# Substitutions in a nanobody against a bacterial EthD domain-containing protein

The starting design was a nanobody of 119 residues, modeled with its three binding loops against a mostly helical patch of a bacterial EthD domain-containing protein. Every structure and binding outcome here is a computed prediction, not a measurement.

Target: MATLVALYKHPADPKAFDDYYTSTHAPLAKTLEGLRNYEISTGPVATPAGDSPYRLAAMLDFDSLDALKAALGSPHGQKVVGDLANFAQAGVDLLMFDTKPA

Starting binder: EVQLVESGGGLVKPGGSLRLSCAASGFTVEDFQTAWFRQAPGKEREFVSKIDFDGDTYYADSVKGRFTISRDNAKNSLYLQMNSLRAEDTAVYYCARLSFLPELFGNIWGQGTLVTVSS

Residues are numbered sequentially along each chain, not by an antibody scheme. In the binder's CDR1 loop, Asp31 and Phe32 rested on target Pro75. Phe53 of CDR2 lay against target Gln78 and Lys79. In CDR3, Phe100 made a backbone hydrogen bond to target Gln78 and covered target Gln78, Val81 and Gly82, while Leu101 touched the same valine. Further along that loop, Leu104 met target Lys69 and Met96, and Phe105 lay across target Lys69, Leu72 and Gly73.

Each round modified the template, meaning the best design so far, beginning with this one.

## Round 1: Phe100Tyr+Leu104Asn

The Phe100Tyr+Leu104Asn variant was predicted to be far less able to bind the target. It had no reliable pose, so its contacts were unknown. Polar asparagine may have been a poor replacement for leucine against target Met96 and the hydrocarbon stem of Lys69, but the two substitutions were not separated.

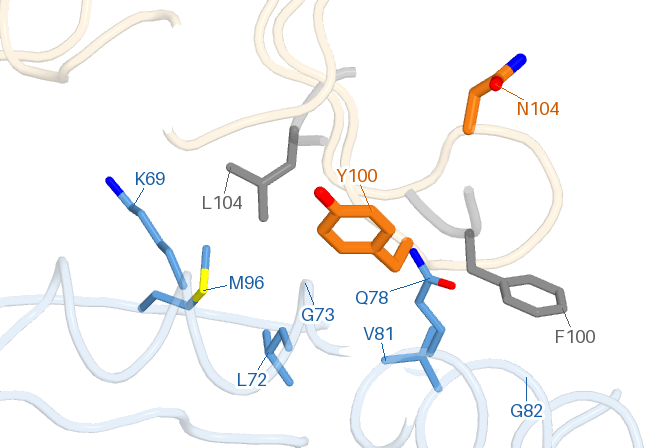
Phe100Tyr+Leu104Asn near target Lys69, Gln78, Val81 and Met96, with old side chains gray, new ones orange and target residues blue. These views use one predicted model apiece and draw its polar contacts as dashes; the text follows the consensus of the predictions, so the two can differ.

## Round 2: Leu101Ile+Phe105Thr

Modeling suggested that, upon Leu101Ile+Phe105Thr, the binder lost affinity. Its placement was uncertain. Threonine was probably too small to replace the ring over target Lys69, Leu72 and Gly73, and isoleucine, which branches nearer the backbone than leucine, may have fitted target Val81 less well.

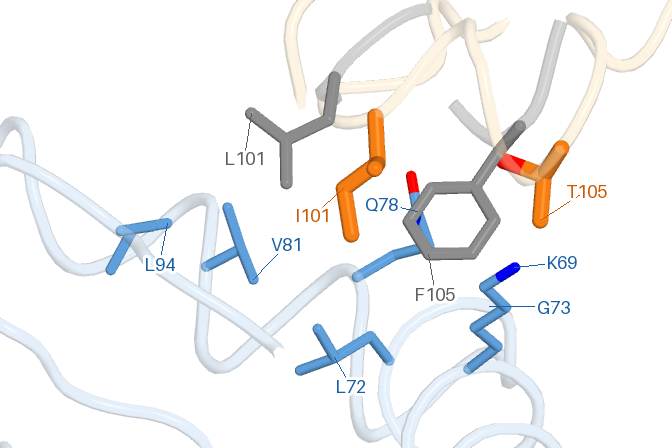
Leu101Ile+Phe105Thr beside target Lys69, Leu72, Gly73 and Val81.

## Round 3: Leu101Asn+Leu104Phe

Relative to the template, Leu101Asn+Leu104Phe made the predicted interaction much weaker. No dependable pose emerged. The leucine touching target Val81 had become polar and the one touching target Lys69 and Met96 had become a bulky ring, and either change could have disturbed the fit.

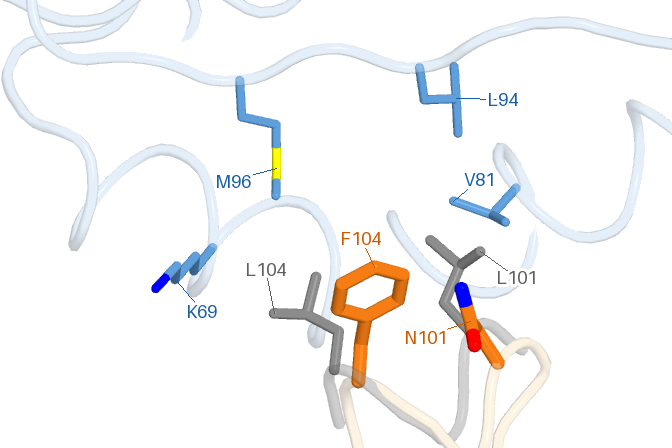
Leu101Asn+Leu104Phe laid onto the template's pose, with target Lys69, Val81 and Met96.

## Round 4: Phe53Trp

Phe53Trp was expected to leave this binder far less able to bind. Phenylalanine had lain against target Gln78 and Lys79, whereas the tryptophan variant could not be placed with confidence. The contacts therefore did not explain the loss.

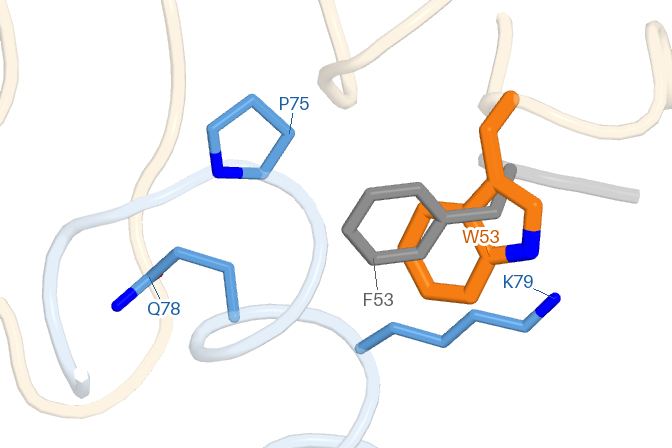
Phe53Trp beside target Pro75, Gln78 and Lys79.

## Round 5: Leu104Ile+Phe105Tyr

Upon Leu104Ile+Phe105Tyr, the binder lost much of its modeled affinity. Both original side chains had met target Lys69, and the variant's contacts were unresolved. A shifted branch and an added hydroxyl are small changes, so this part of the interface may have had little tolerance for altered shape or polarity.

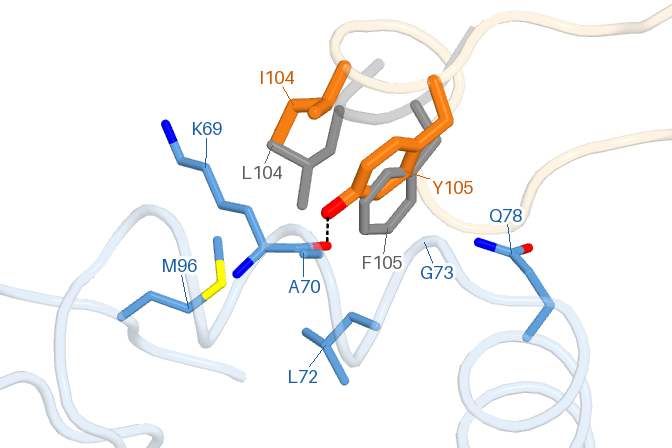
Leu104Ile+Phe105Tyr with target Lys69, Leu72, Gly73 and Met96.

## Round 6: Asp31Pro+Phe105Leu

Asp31Pro+Phe105Leu made the computed interaction far weaker than the template's. The pose was doubtful. Proline could have constrained the CDR1 backbone beside target Pro75, while leucine lacked the flat face that phenylalanine had presented to target Leu72 and Gly73.

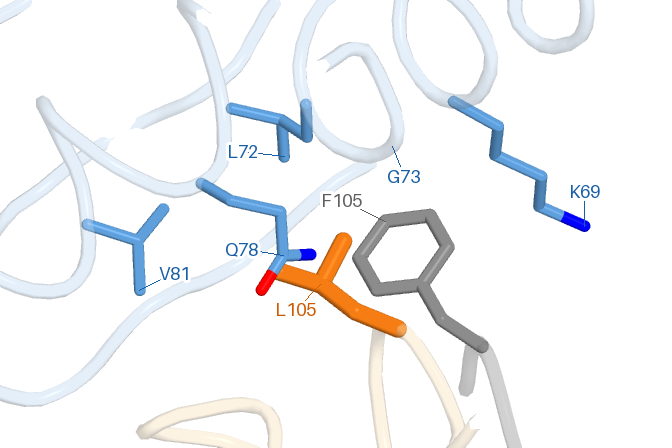
Phe105Leu beside target Lys69, Leu72 and Gly73.

## Round 7: Phe100Met+Leu101Val

The Phe100Met+Leu101Val variant was predicted to bind far less well, and it found no convincing pose. Both original residues had touched target Val81. The replacements, one more flexible and one shorter, remained nonpolar, suggesting that hydrophobicity alone was insufficient here.

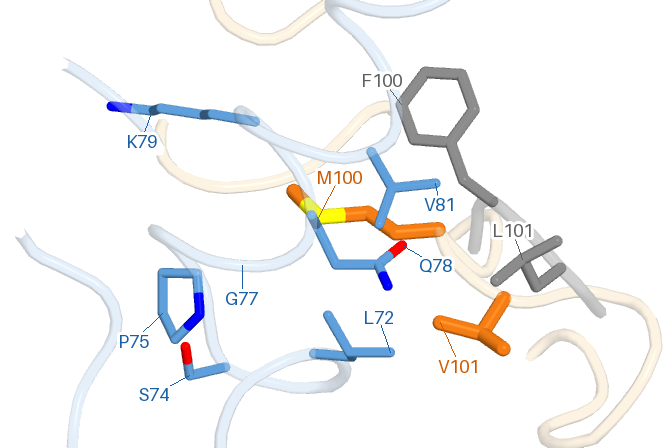
Phe100Met+Leu101Val superimposed on the template's pose, with target Leu72, Gln78 and Val81.

## Round 8: Glu30Ser+Phe32Tyr

Modeling indicated a large loss of affinity upon Glu30Ser+Phe32Tyr. Binder Glu30 had made no lasting contact with the target, and binder Phe32 had rested on target Pro75. With no trustworthy pose for the variant, the cause remained unclear.

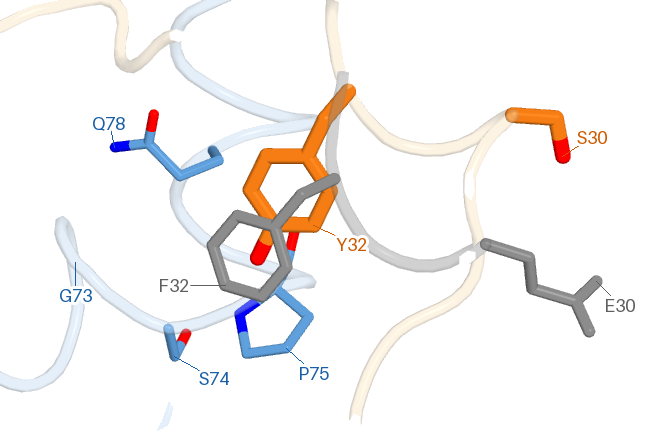
Glu30Ser+Phe32Tyr near target Gly73, Ser74, Pro75 and Gln78.

## Round 9: Asp31Ile+Leu104Gln

Compared with the template, Asp31Ile+Leu104Gln greatly weakened the predicted interaction. New contacts could not be assigned. As in round 1, an amide replaced the leucine against target Lys69 and Met96, plausibly costing nonpolar contact, although the isoleucine introduced near target Pro75 may also have mattered.

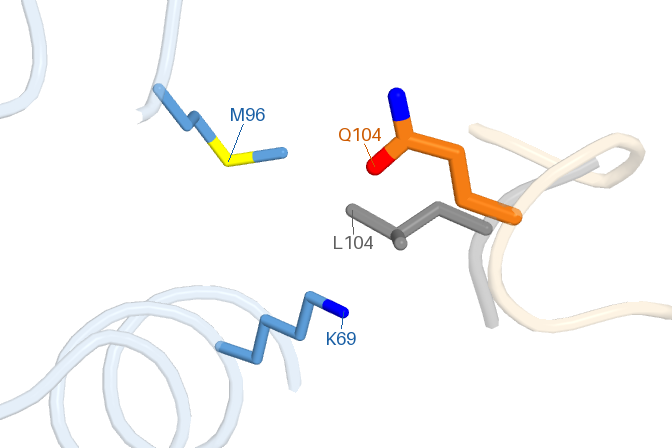
Leu104Gln laid onto the template's pose, with target Lys69 and Met96.

## Round 10: Phe53Trp+Phe100Gln

Phe53Trp+Phe100Gln was expected to leave the binder less able to bind. Its position on the target was uncertain. Glutamine removed the ring covering target Gln78, Val81 and Gly82, but Phe53Trp alone had already fared badly on this template, so the glutamine's share was unknown.

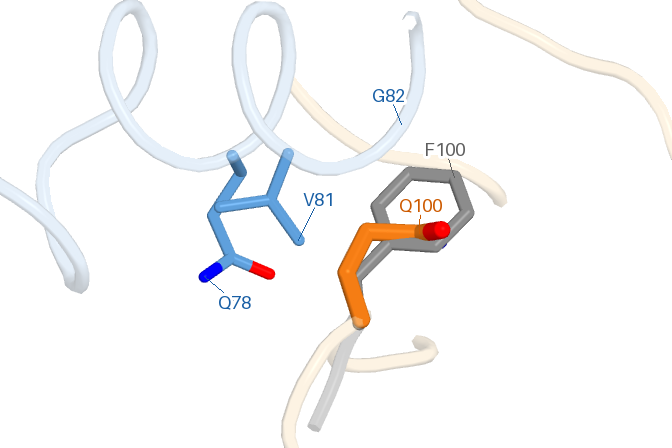
Phe100Gln beside target Gln78, Val81 and Gly82.

## Round 11: Phe100Leu

With Phe100Leu alone, modeled affinity fell sharply, and no reliable pose remained. Because glycine has no side chain, target Gly82 leaves a shallow stretch of helix exposed. A flat ring probably covered that surface better than a branched leucine could.

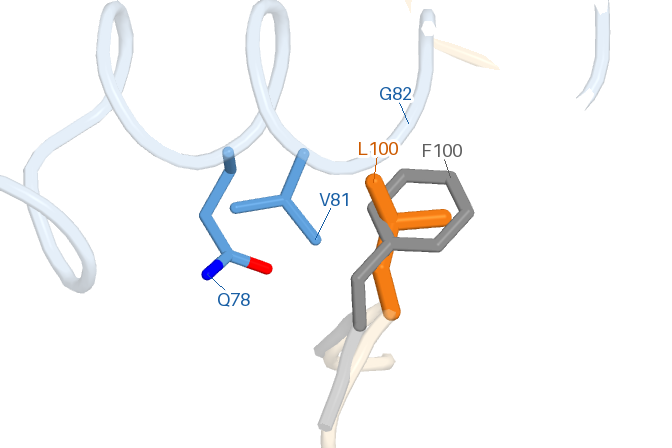
Phe100Leu overlaid on the template's pose, with target Gln78, Val81 and Gly82.

## Round 12: Phe32Met+Phe100Leu

Relative to the template, Phe32Met+Phe100Leu made the computed interaction much weaker. The variant lacked the rings that had met target Pro75 and Gly82, and its pose was unresolved. Phe100Leu alone had caused a large loss, so little could be inferred about the methionine.

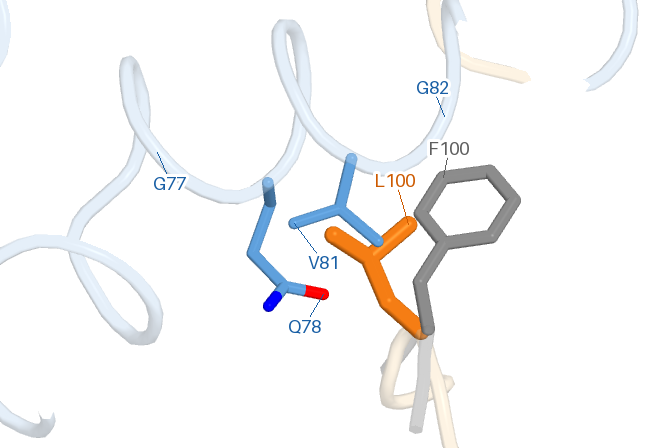
Phe100Leu laid onto the template's pose, with target Gly77, Gln78, Val81 and Gly82.

## Round 13: Phe100Glu+Phe105Gln

The Phe100Glu+Phe105Gln variant was predicted to be a far poorer binder, and it could not be placed reliably. Charged and polar groups are costly to remove from water, and probably suited target Val81 and Leu72 less than the original rings had. The starting design remained the template.

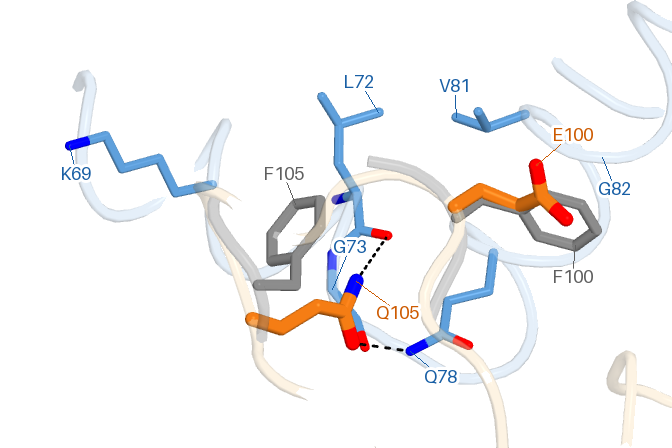
Phe100Glu+Phe105Gln with target Lys69, Leu72, Gly73, Gln78, Val81 and Gly82.

## Round 14: Asp31Glu+Phe100Tyr

Modeling suggested that, upon Asp31Glu+Phe100Tyr, the binder gained affinity. Its Glu31 still touched target Pro75, and its Tyr100 kept the backbone hydrogen bond to target Gln78 and the contacts with Gln78, Val81 and Gly82. These unchanged contacts did not explain the gain or assign it to either substitution. Tyrosine was evidently acceptable, however, which cast suspicion on Leu104Asn in round 1. This variant became the template.

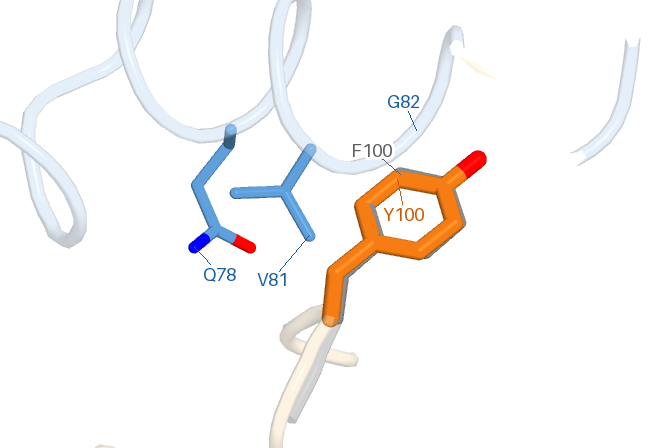
Phe100Tyr beside target Gln78, Val81 and Gly82.

## Round 15: Phe32Tyr

Phe32Tyr left the predicted interaction about as strong as the new template's. Either ring rested on target Pro75, and the hydroxyl appeared to add little. The substitution was not carried forward.

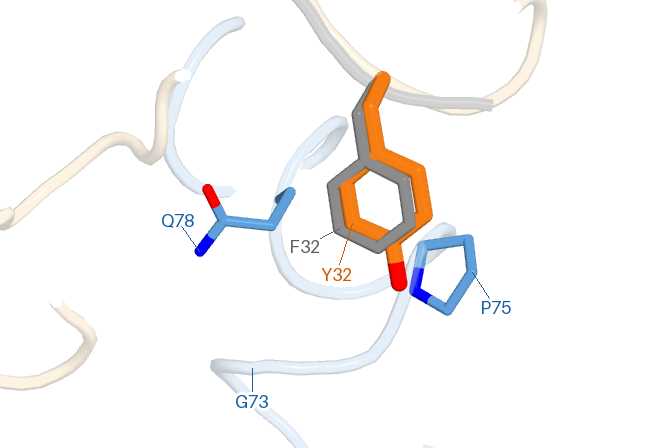
Phe32Tyr near target Gly73, Pro75 and Gln78.

## Round 16: Phe32Trp+Ser99Val

The Phe32Trp+Ser99Val variant was expected to be better able to bind. Binder Trp32 kept the contact with target Pro75, offering a broader aromatic face to the proline ring. Binder Ser99 had only grazed target Gln78, whereas Val99 settled against it. Added nonpolar contact at either position could have accounted for the gain, and both substitutions entered the template.

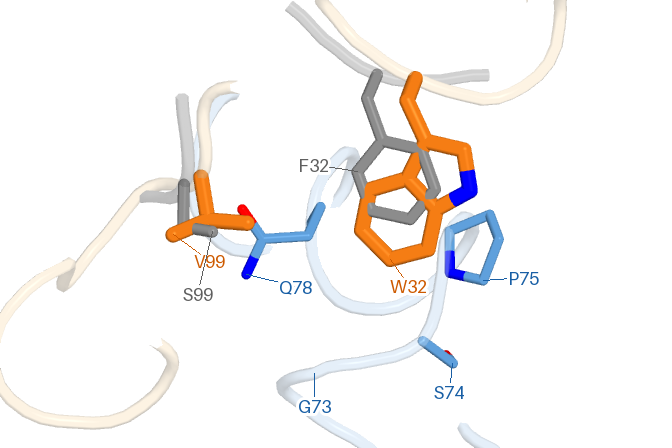
Phe32Trp+Ser99Val with target Gly73, Ser74, Pro75 and Gln78.

## Round 17: Trp32Ile+Phe53Glu

Upon Trp32Ile+Phe53Glu, the binder lost much of its modeled affinity and had no dependable pose. The rings that had met target Pro75, Gln78 and Lys79 were both gone. Any attraction between the new glutamate and target Lys79 apparently failed to compensate, and the template was retained.

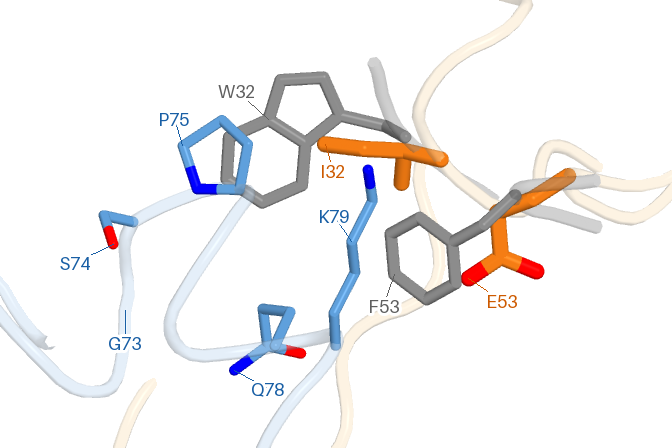
Trp32Ile+Phe53Glu near target Pro75, Gln78 and Lys79.

## Round 18: Phe53Trp

Relative to the template, Phe53Trp made the predicted interaction stronger, and it was carried forward. Phenylalanine had touched target Gln78 and Lys79, while tryptophan lay against Lys79 alone, perhaps covering its long side chain more fully. The same substitution had been strongly disfavored in round 4, so its effect depended on the intervening changes at binder positions 31, 32, 99 and 100. Which of them mattered was not established.

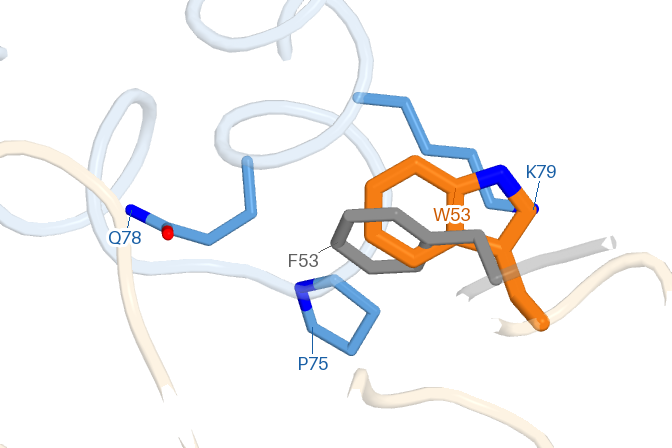
Phe53Trp with target Pro75, Gln78 and Lys79.

## Round 19: Leu101Ile+Phe105Tyr

Leu101Ile+Phe105Tyr was predicted to leave the binder far less able to bind, and it was not adopted. Binder Ile101 lost the steady contact that leucine had made with target Val81. Binder Tyr105 still covered target Lys69, Leu72 and Gly73, and added hydrogen bonds to the backbone of Lys69 and Gly73. Such bonds may merely have repaid the cost of taking a hydroxyl out of water, although neither substitution was tested alone.

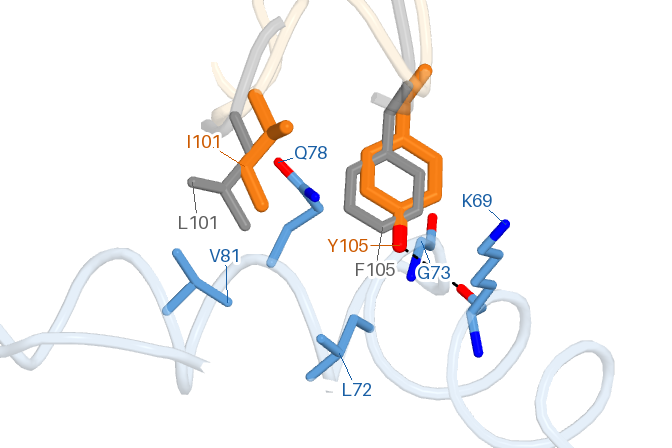
Leu101Ile+Phe105Tyr beside target Lys69, Leu72, Gly73 and Val81.

## The resulting design

The best of the series was the round 18 variant, Asp31Glu+Phe32Trp+Phe53Trp+Ser99Val+Phe100Tyr. Its interface was modeled with confidence, and its predicted binding was far stronger than that of the starting design.

Final binder: EVQLVESGGGLVKPGGSLRLSCAASGFTVEEWQTAWFRQAPGKEREFVSKIDWDGDTYYADSVKGRFTISRDNAKNSLYLQMNSLRAEDTAVYYCARLVYLPELFGNIWGQGTLVTVSS

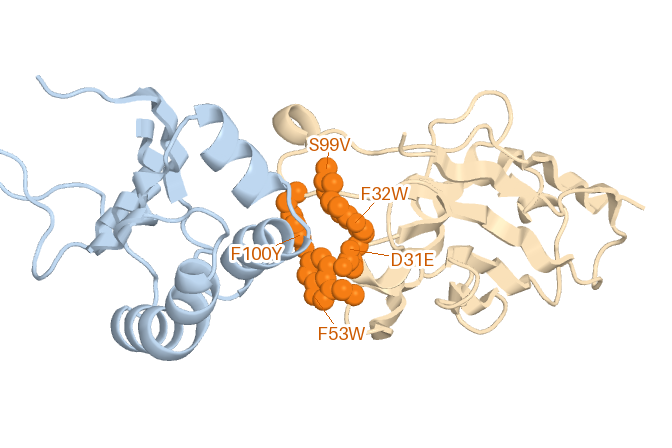
The whole final complex, with the target pale blue, the binder pale orange and side chains that differ from the start as orange spheres.

## What this target wants from a binder

The predictions favored aromatic faces laid over the target's helical surface. At binder position 100, tyrosine or phenylalanine covered target Gln78, Val81 and Gly82 and made a backbone hydrogen bond to Gln78. Position 32 favored a ring against target Pro75, and position 53 a ring against target Lys79. Tryptophan filled both in the best design, although at 53 it helped only after other substitutions. Binder Glu31 on target Pro75 and binder Val99 on target Gln78 accompanied gains, but neither was tested alone.

The rest of the CDR3 interface was best left nonpolar and unchanged: Leu101 against target Val81, Leu104 against target Lys69 and Met96, and Phe105 across target Lys69, Leu72 and Gly73. Every variant that altered one of these fared worse, though each carried a second substitution.

The predictions argued against replacing interface rings with aliphatic or polar side chains, and against making the leucines polar or changing their shape. Additional hydrogen bonds did not ensure a predicted gain, and a substitution's effect on one template did not always carry over to another.